# Side-chain changes in a minibinder for an ImmA/IrrE metallo-endopeptidase

The target is an ImmA/IrrE family metallo-endopeptidase from Alicyclobacillus.

Target sequence: MERLLEVIQREGIHLKYDHLDYQDRKLYGLYFYDRNRDKSFIVLDVMLDFHPILHRCVLAEELGHYFTVPRSKFTKPFASYGDRMELSRDERRALKWAARFLISDEELDVALKRTCGSIVEIAEHLCVTPEIAAIRLEIRRMCA

Starting minibinder: MRIRIQVGDFIIRIEVESLSELYIHARLPDINKLVSLEIKPKKDGKSIRAYDLDNKEPVSATIE

The predicted pose of the binder on its target:
């Protein structure tokens, strides 16, 4: 958590906590970039304070959007449907950024030695969600 | 101003200054949603347009 907060402060990202749920629909977090003002924002749901592992992983994912969606893509006004659609294909890159940030190669090596290699056991050892652990393993396999 | 965006069965509420062009990534338990929002000047007010980039369709956005 400290490493994430240091990066957010260094980058000048506006971090806020708010009630994001509506009725029965849960929303954990938002990342958005205001092109007109060149400002980046992360808003997290206040309930994440009660879920430390989820809190860290959601914050890392939103920070991943900041680093993986080039702000230079927003230098022109939205002119057409096609321009907007080209940006949507990069969303998985944010999750990969978060997984690399949260789990070093050394930490992954230790987790693989100390578990049976199941995603759930690796996630518990690394104190991350199973989703983040699975993505981190995918990154290792792709780079092999 | 506060903008309400209806994306399928969930709602994004965000606070923006006045004229804005935003890309929004929303994290739900099982999925992420990508939305664009455009607020531009108009003759006697503001034009608000929003688009669900995952399902490739326009969505409703209003000022609360």
């Amino acid at each position: 958590m400290e490493r994430l907060l240091e990066v957010i402060q260094r980058e000048g990202i506006h971090l806020k906590y708010d009630h994001l749920d509506y009725q029965d629909r849960k929303l954990y977090g938002l990342y958005f970039y205001d092109r007109n003002r060149d400002k980046s924002f992360i808003v997290l749901d206040v309930m994440l304070d009660f879920h430390p592992i989820l809190h860290r992983c959601v914050l890392a994912e939103e920070l991943g959007h900041y680093f993986t969606v080039p702000r230079s893509k927003f230098t022109k006004p939205f002119a057409s449907y096609g321009d907007r659609m080209e940006l949507s294909r990069d969303e998985r890159r944010a999750l990969k950024w978060a997984a690399r940030f949260l789990i070093s190669d050394e930490e992954l090596d230790v987790a693989l030695k100390r578990t049976c290699g199941s995603i759930v056991e690796i996630a518990e050892h690394l104190c991350v969600t199973p989703e983040i652990a699975a993505i981190r393993l995918e990154i290792r396999r792709m780079c092999a | 101003m506060r903008i309400r965006i209806q994306v399928g069965d969930f709602i994004i509420r965000i606070e923006v200054e006045s004229l804005s062009e935003l890309y929004i990534h929303a994290r739900l338990p099982d999925i992420n949603k990508l939305v664009s929002l455009e607020i531009k000047p108009k003759k006697d007010g503001k034009s608000i347009r929003a688009y669900d980039l995952d399902n490739k369709e326009p969505v409703s956005a209003t000022i609360e």

Every structure described here, and every gain, loss or tie, is computed rather than measured.

## Y23I

True or false: Y23I strengthens predicted binding to the target.

False; predicted binding gets far weaker. In the parent, meaning the best design so far, Y23 on strand 3 pairs its backbone with target Y33 and rests against target F74. The variant has no reliable pose, so we can only infer that isoleucine substitutes poorly for the aromatic ring.

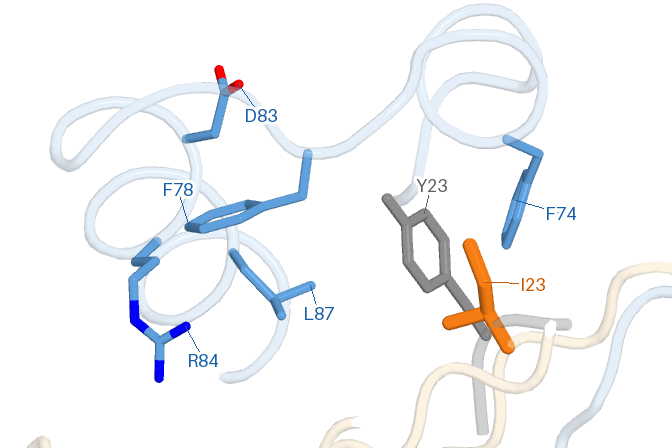
Y23I near target F74 and F78, with the old side chain gray, the new one orange and target residues blue. Dashes in these pictures mark polar contacts in a single prediction; the text follows the consensus of the predictions, so the two can differ.

## H25Q

How does H25Q fare against the parent?

It is predicted to fare worse. Binder H25, also on strand 3, pairs its backbone with target Y31, lies against target Y31 and H65, and hydrogen-bonds to the latter. The variant cannot be placed confidently. Glutamine can also form hydrogen bonds, which suggests that histidine's flat ring matters.

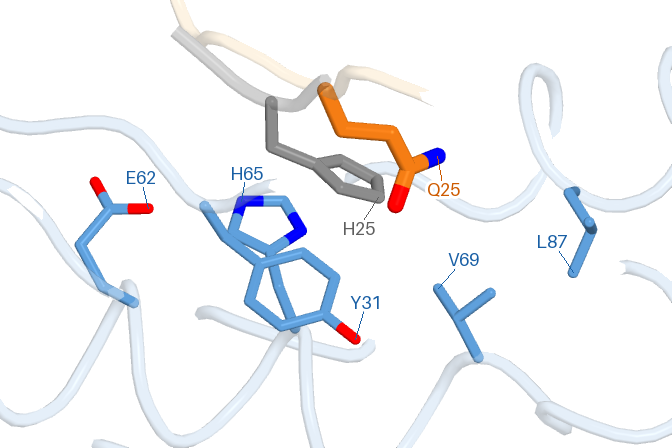
H25Q near target Y31, E62 and H65.

## F10Y + D30K + L34Y

Would F10Y + D30K + L34Y be a step backward?

No, it is a large predicted step forward, and this design becomes the parent. On strand 2, binder Y10 keeps phenylalanine's contact with target R25, adds a hydrogen bond to its backbone and reaches target L27. Binder K30 grazes target R25 from a loop where aspartate had no steady partner. On strand 4, L34Y trades target S88 for packing against H65 and R92 and a hydrogen bond to the L95 backbone.

The pose also shifts. Binder I14, E15 and V16 gain contacts with target L30, K16 and F32, respectively, while binder D9 loses its salt bridge, I12 its packing and L19 its hydrogen bond. No single change can be given the credit.

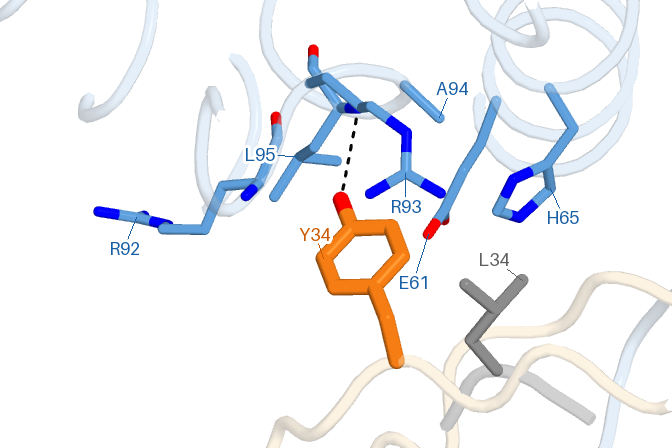
L34Y near target H65, R92 and L95, with the old binder laid onto the new pose.

## L22D

Does L22D make the modelled association less stable?

Yes, it is predicted to be far less stable. Binder L22 on strand 3 sits against target F32 and D34. No dependable pose emerges with aspartate, which probably removes hydrophobic packing while putting a negative charge beside another.

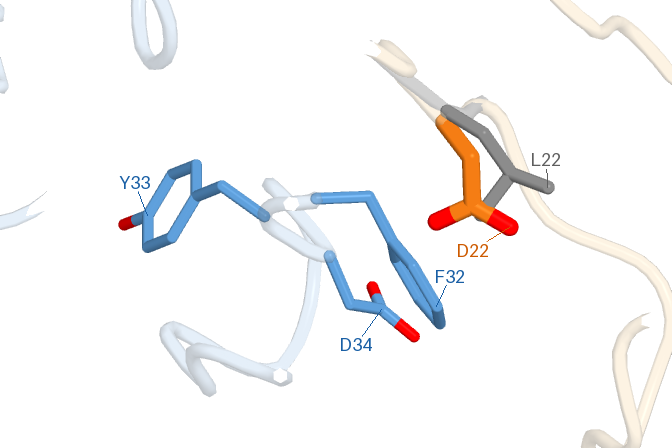
L22D near target F32, Y33 and D34.

## L19P + A26V + K30R

True or false: L19P + A26V + K30R strengthens predicted binding.

False; computed binding is much weaker. In the parent, loop residues L19 and K30 only brush target R37 and R25, while A26 on strand 3 meets target L30. Proline might distort its loop, or valine might crowd the strand, but the variant's pose is uncertain and the effects cannot be separated.

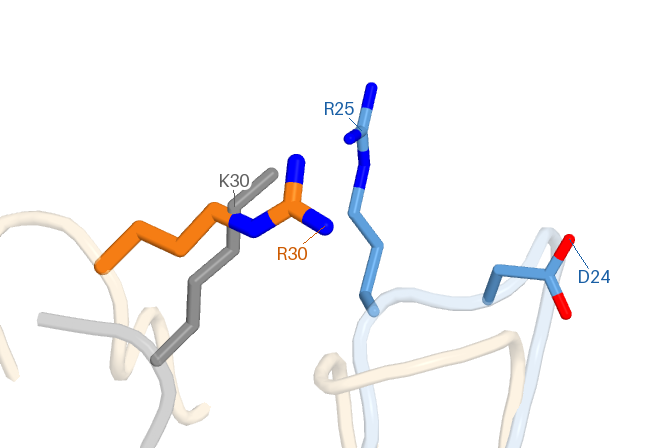
K30R near target D24 and R25, with the variant laid onto the parent's pose.

## Y23E

How does Y23E compare with the parent?

It is predicted to fare far worse. In this parent, Y23 lies against target Y33, R35 and Y81. Glutamate keeps the backbone pairing with target Y33 but replaces that packing with a salt bridge to target R35. The pose shifts, binder E38 also bridges to that arginine, and binder E21 loses its hydrogen bond to target N36. The new charge pairs apparently cannot make up for the ring.

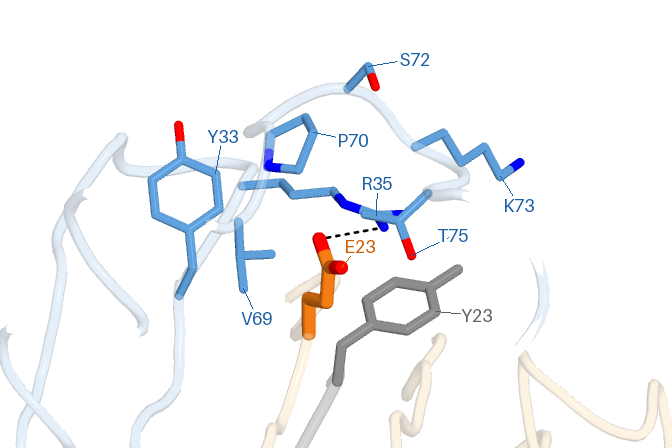
Y23E near target Y33 and R35.

## D9Q + S20Q + L28V

Would D9Q + S20Q + L28V set this binder back?

Yes, predicted binding worsens greatly. In the parent's loops, D9 has a backbone hydrogen bond with target R25, and S20 hydrogen-bonds to target D34 and R37 while touching N36. Binder L28 on strand 3 skims target L27. The variant lacks a trustworthy pose. Glutamine may be too long for serine's niche, though either other change could be responsible.

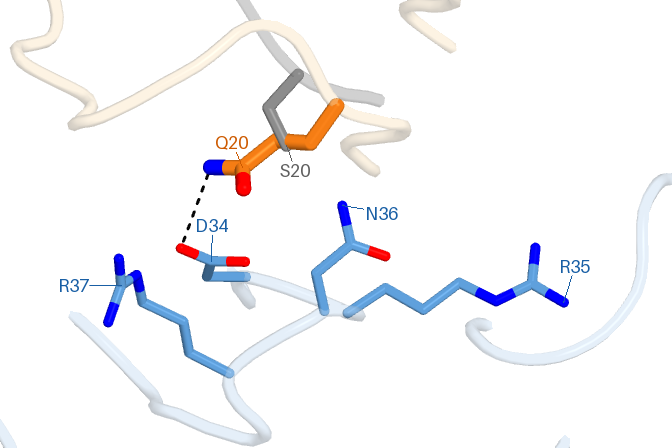
S20Q near target D34, N36 and R37.

## V16Y + E21R + L28H

Does V16Y + E21R + L28H destabilize the modelled complex?

Yes, its predicted stability falls. On strand 2, V16Y keeps target F32 and adds contacts with target D34 and F41, while binder Y23 picks up target F74. However, L28H loses a faint contact with target L27. In the loop, E21R retains backbone pairing and packing with target R35 but loses their salt bridge and a hydrogen bond to target N36. Placing arginine beside arginine is a plausible cost, though it is not tested alone.

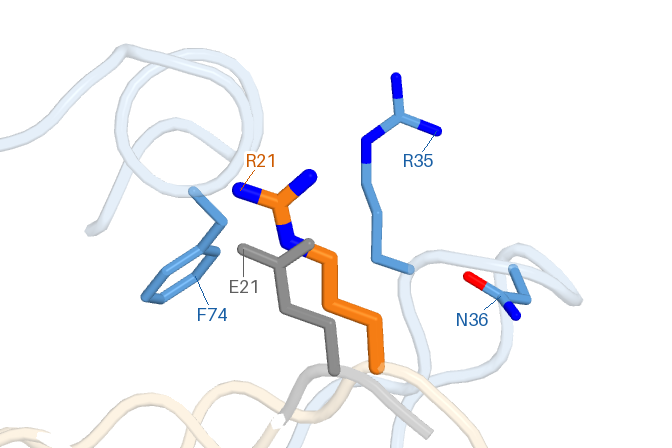
E21R near target R35, N36 and F74.

## I11E

True or false: I11E improves predicted binding.

False; binding is expected to be far weaker. Binder I11 on strand 2 has no steady target contact in this parent, and the variant cannot be positioned reliably. The contacts do not explain the loss.

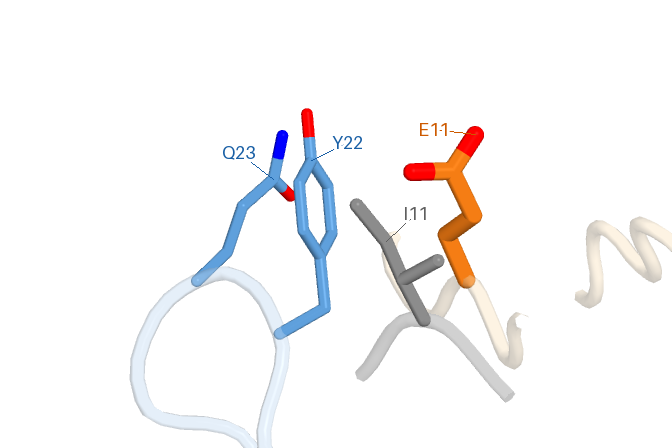
I11E near target Y22 and Q23.

## D54V

How does D54V fare compared with the parent?

It is predicted to fare better, and it becomes the new parent. Neither residue at this loop position touches the target steadily, although binder K30 now settles against target R25. Binder D54 lay near target E91 in the starting design, so removing a negative charge may help, but direct contacts do not establish why.

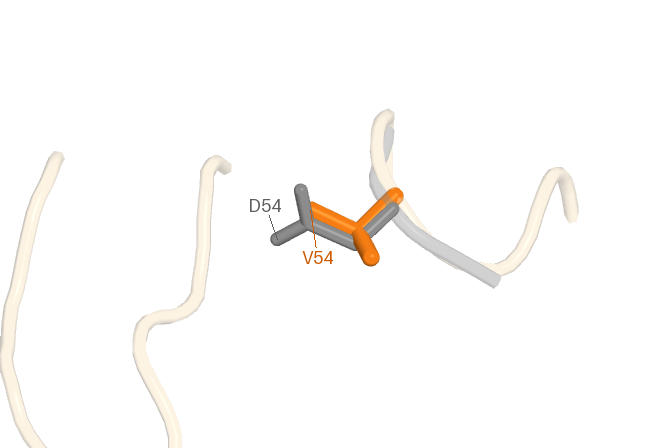
D54V, with no target residue close enough to be drawn.

## Y23I, revisited

Would Y23I be a step backward for the current parent?

Yes, predicted binding worsens. Isoleucine keeps the backbone pairing with target Y33 but exchanges tyrosine's contacts with target R35 and Y81 for F74. Elsewhere, binder K56 gains target R84 and binder P29 loses target K26. Backbone pairing and a hydrophobic side chain seem insufficient here.

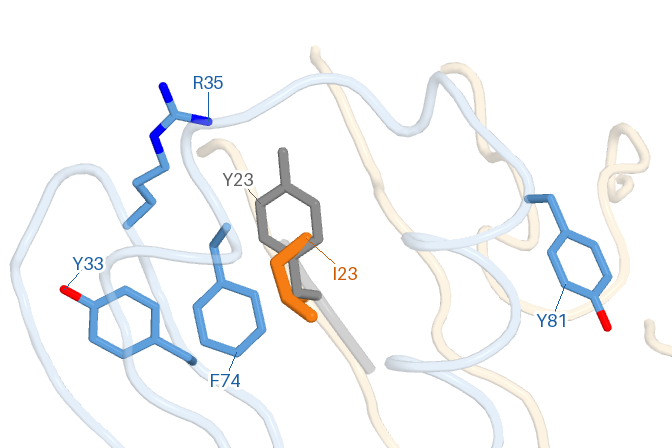
Y23I near target Y33, R35, F74 and Y81.

## K33R

Does K33R make the modelled association less stable?

Yes, computed stability drops sharply. Neither side chain at this strand 4 position contacts the target steadily, yet binder H25 loses its packing against target H65 and V69. The charge is unchanged, and the harm may be indirect.

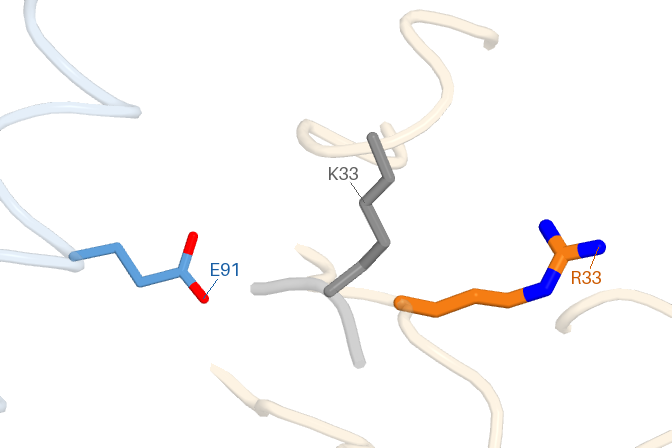
K33R near target E91.

## I14L

True or false: I14L strengthens predicted binding.

False; predicted binding is essentially unchanged, and the parent keeps I14. Both side chains reach from strand 2 to target L30 and F32, a hydrophobic patch that appears to accept either shape.

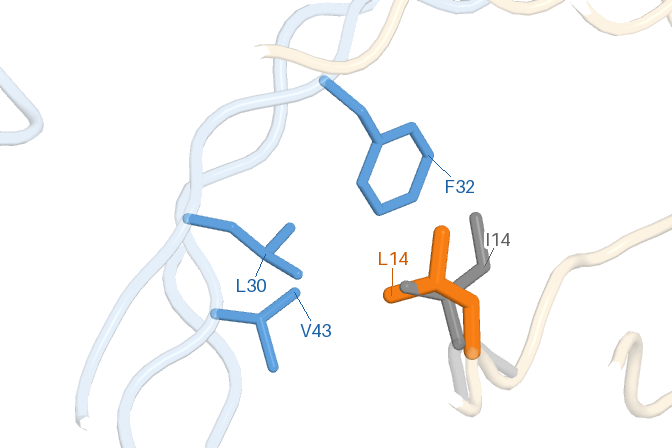
I14L near target L30, F32 and V43.

## S18E + Y23I + S36I

Briefly, how does S18E + Y23I + S36I fare?

It is predicted to fare much worse than the parent. There, loop residue S18 hydrogen-bonds to target R37, Y23 rests on target R35 and Y81, and S36 on strand 4 grazes target M85. No convincing pose is found for the variant. Y23I is unfavorable alone and probably contributes, while the effects of replacing the serines remain unknown.

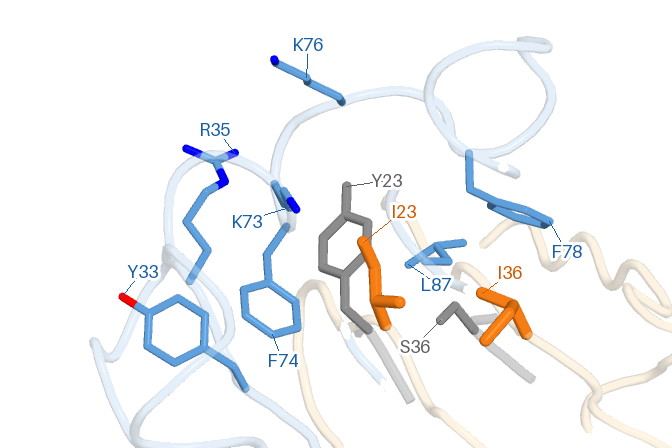
Y23I and S36I near target Y33, R35, F74 and F78.

## Y10P + E21D + A26S

Would Y10P + E21D + A26S be a step backward?

Yes, predicted binding worsens greatly. Y10P gives up the contacts with target R25 and L27, and proline generally suits strands poorly. The shorter side chain of E21D leaves only glancing contact with target Y33 and R35, with the salt bridge and backbone pairing gone. A26S sits more closely against target L27 and L30, but the pose shifts and binder D9, Y23 and H25 all lose packing. The blame cannot be assigned to one change.

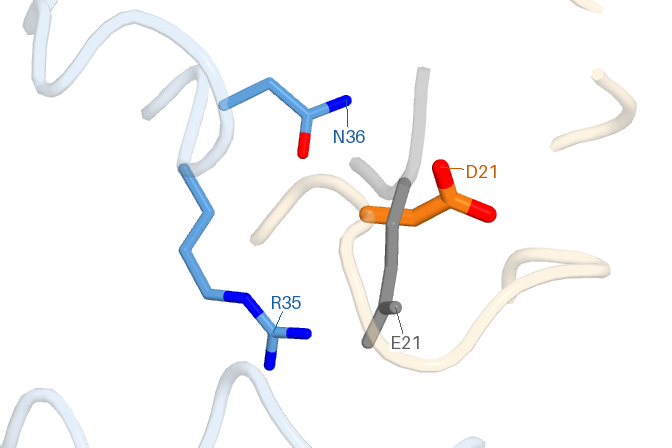
E21D near target R35 and N36.

## Y10F

Does Y10F make the modelled complex less stable?

No, predicted stability is about the same, and the parent keeps Y10. Phenylalanine lies against target K26 instead of R25 and L27, without the hydrogen bond. Binder P29 moves from target K26 to Y28, and binder D9 leaves target R25. The tyrosine hydroxyl therefore seems dispensable.

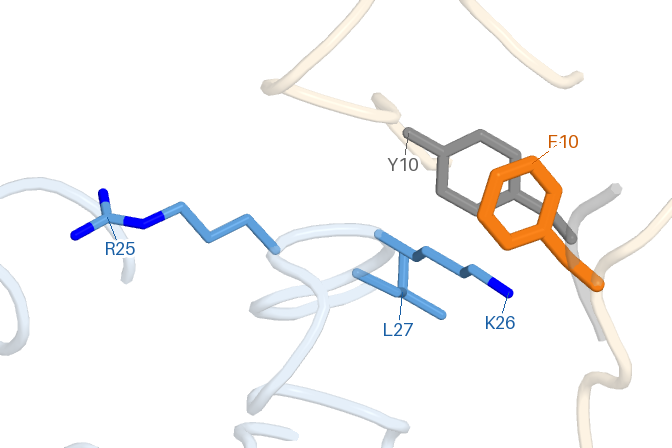
Y10F near target R25, K26 and L27.

## F10Y + D30K + L34Y + D54V

The best design carries these four changes. It has a confidently modelled interface and is predicted to bind far better than the start.

Final sequence: MRIRIQVGDYIIRIEVESLSELYIHARLPKINKYVSLEIKPKKDGKSIRAYDLVNKEPVSATIE

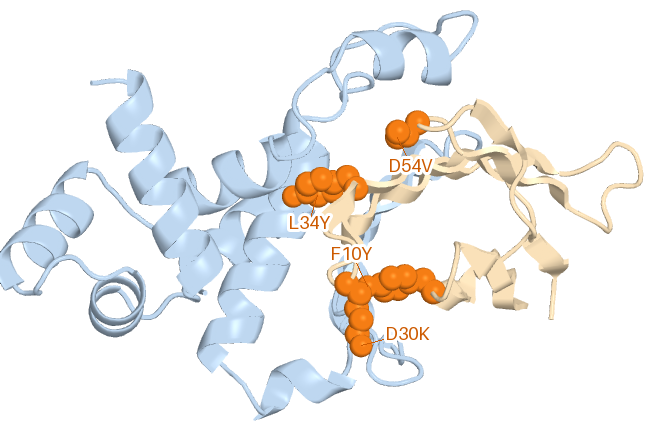
The final complex, with the target pale blue, the binder pale orange and the side chains changed from the start as orange spheres.

The predictions favor a binder whose E21, Y23 and H25 pair their backbones with target R35, Y33 and Y31. Along this stretch, single changes support hydrophobic leucine at 22, aromatic tyrosine at 23 and histidine at 25. Combined changes suggest, less firmly, a small polar serine at 20 and glutamate at 21. Binder R27 adds salt bridges to target E61 and E131, though it is never varied.

Beside that strand, the models accept isoleucine or leucine at binder position 14 and tyrosine or phenylalanine at 10. They favor valine over aspartate at 54, while K30 and Y34 are supported only as part of a group.

The predictions argue against acidic residues at binder positions 11, 22 and 23, isoleucine at 23, glutamine at 25 and arginine at 33. They also caution against trading aromatic packing for a salt bridge, or assuming that a position without target contacts is free to change.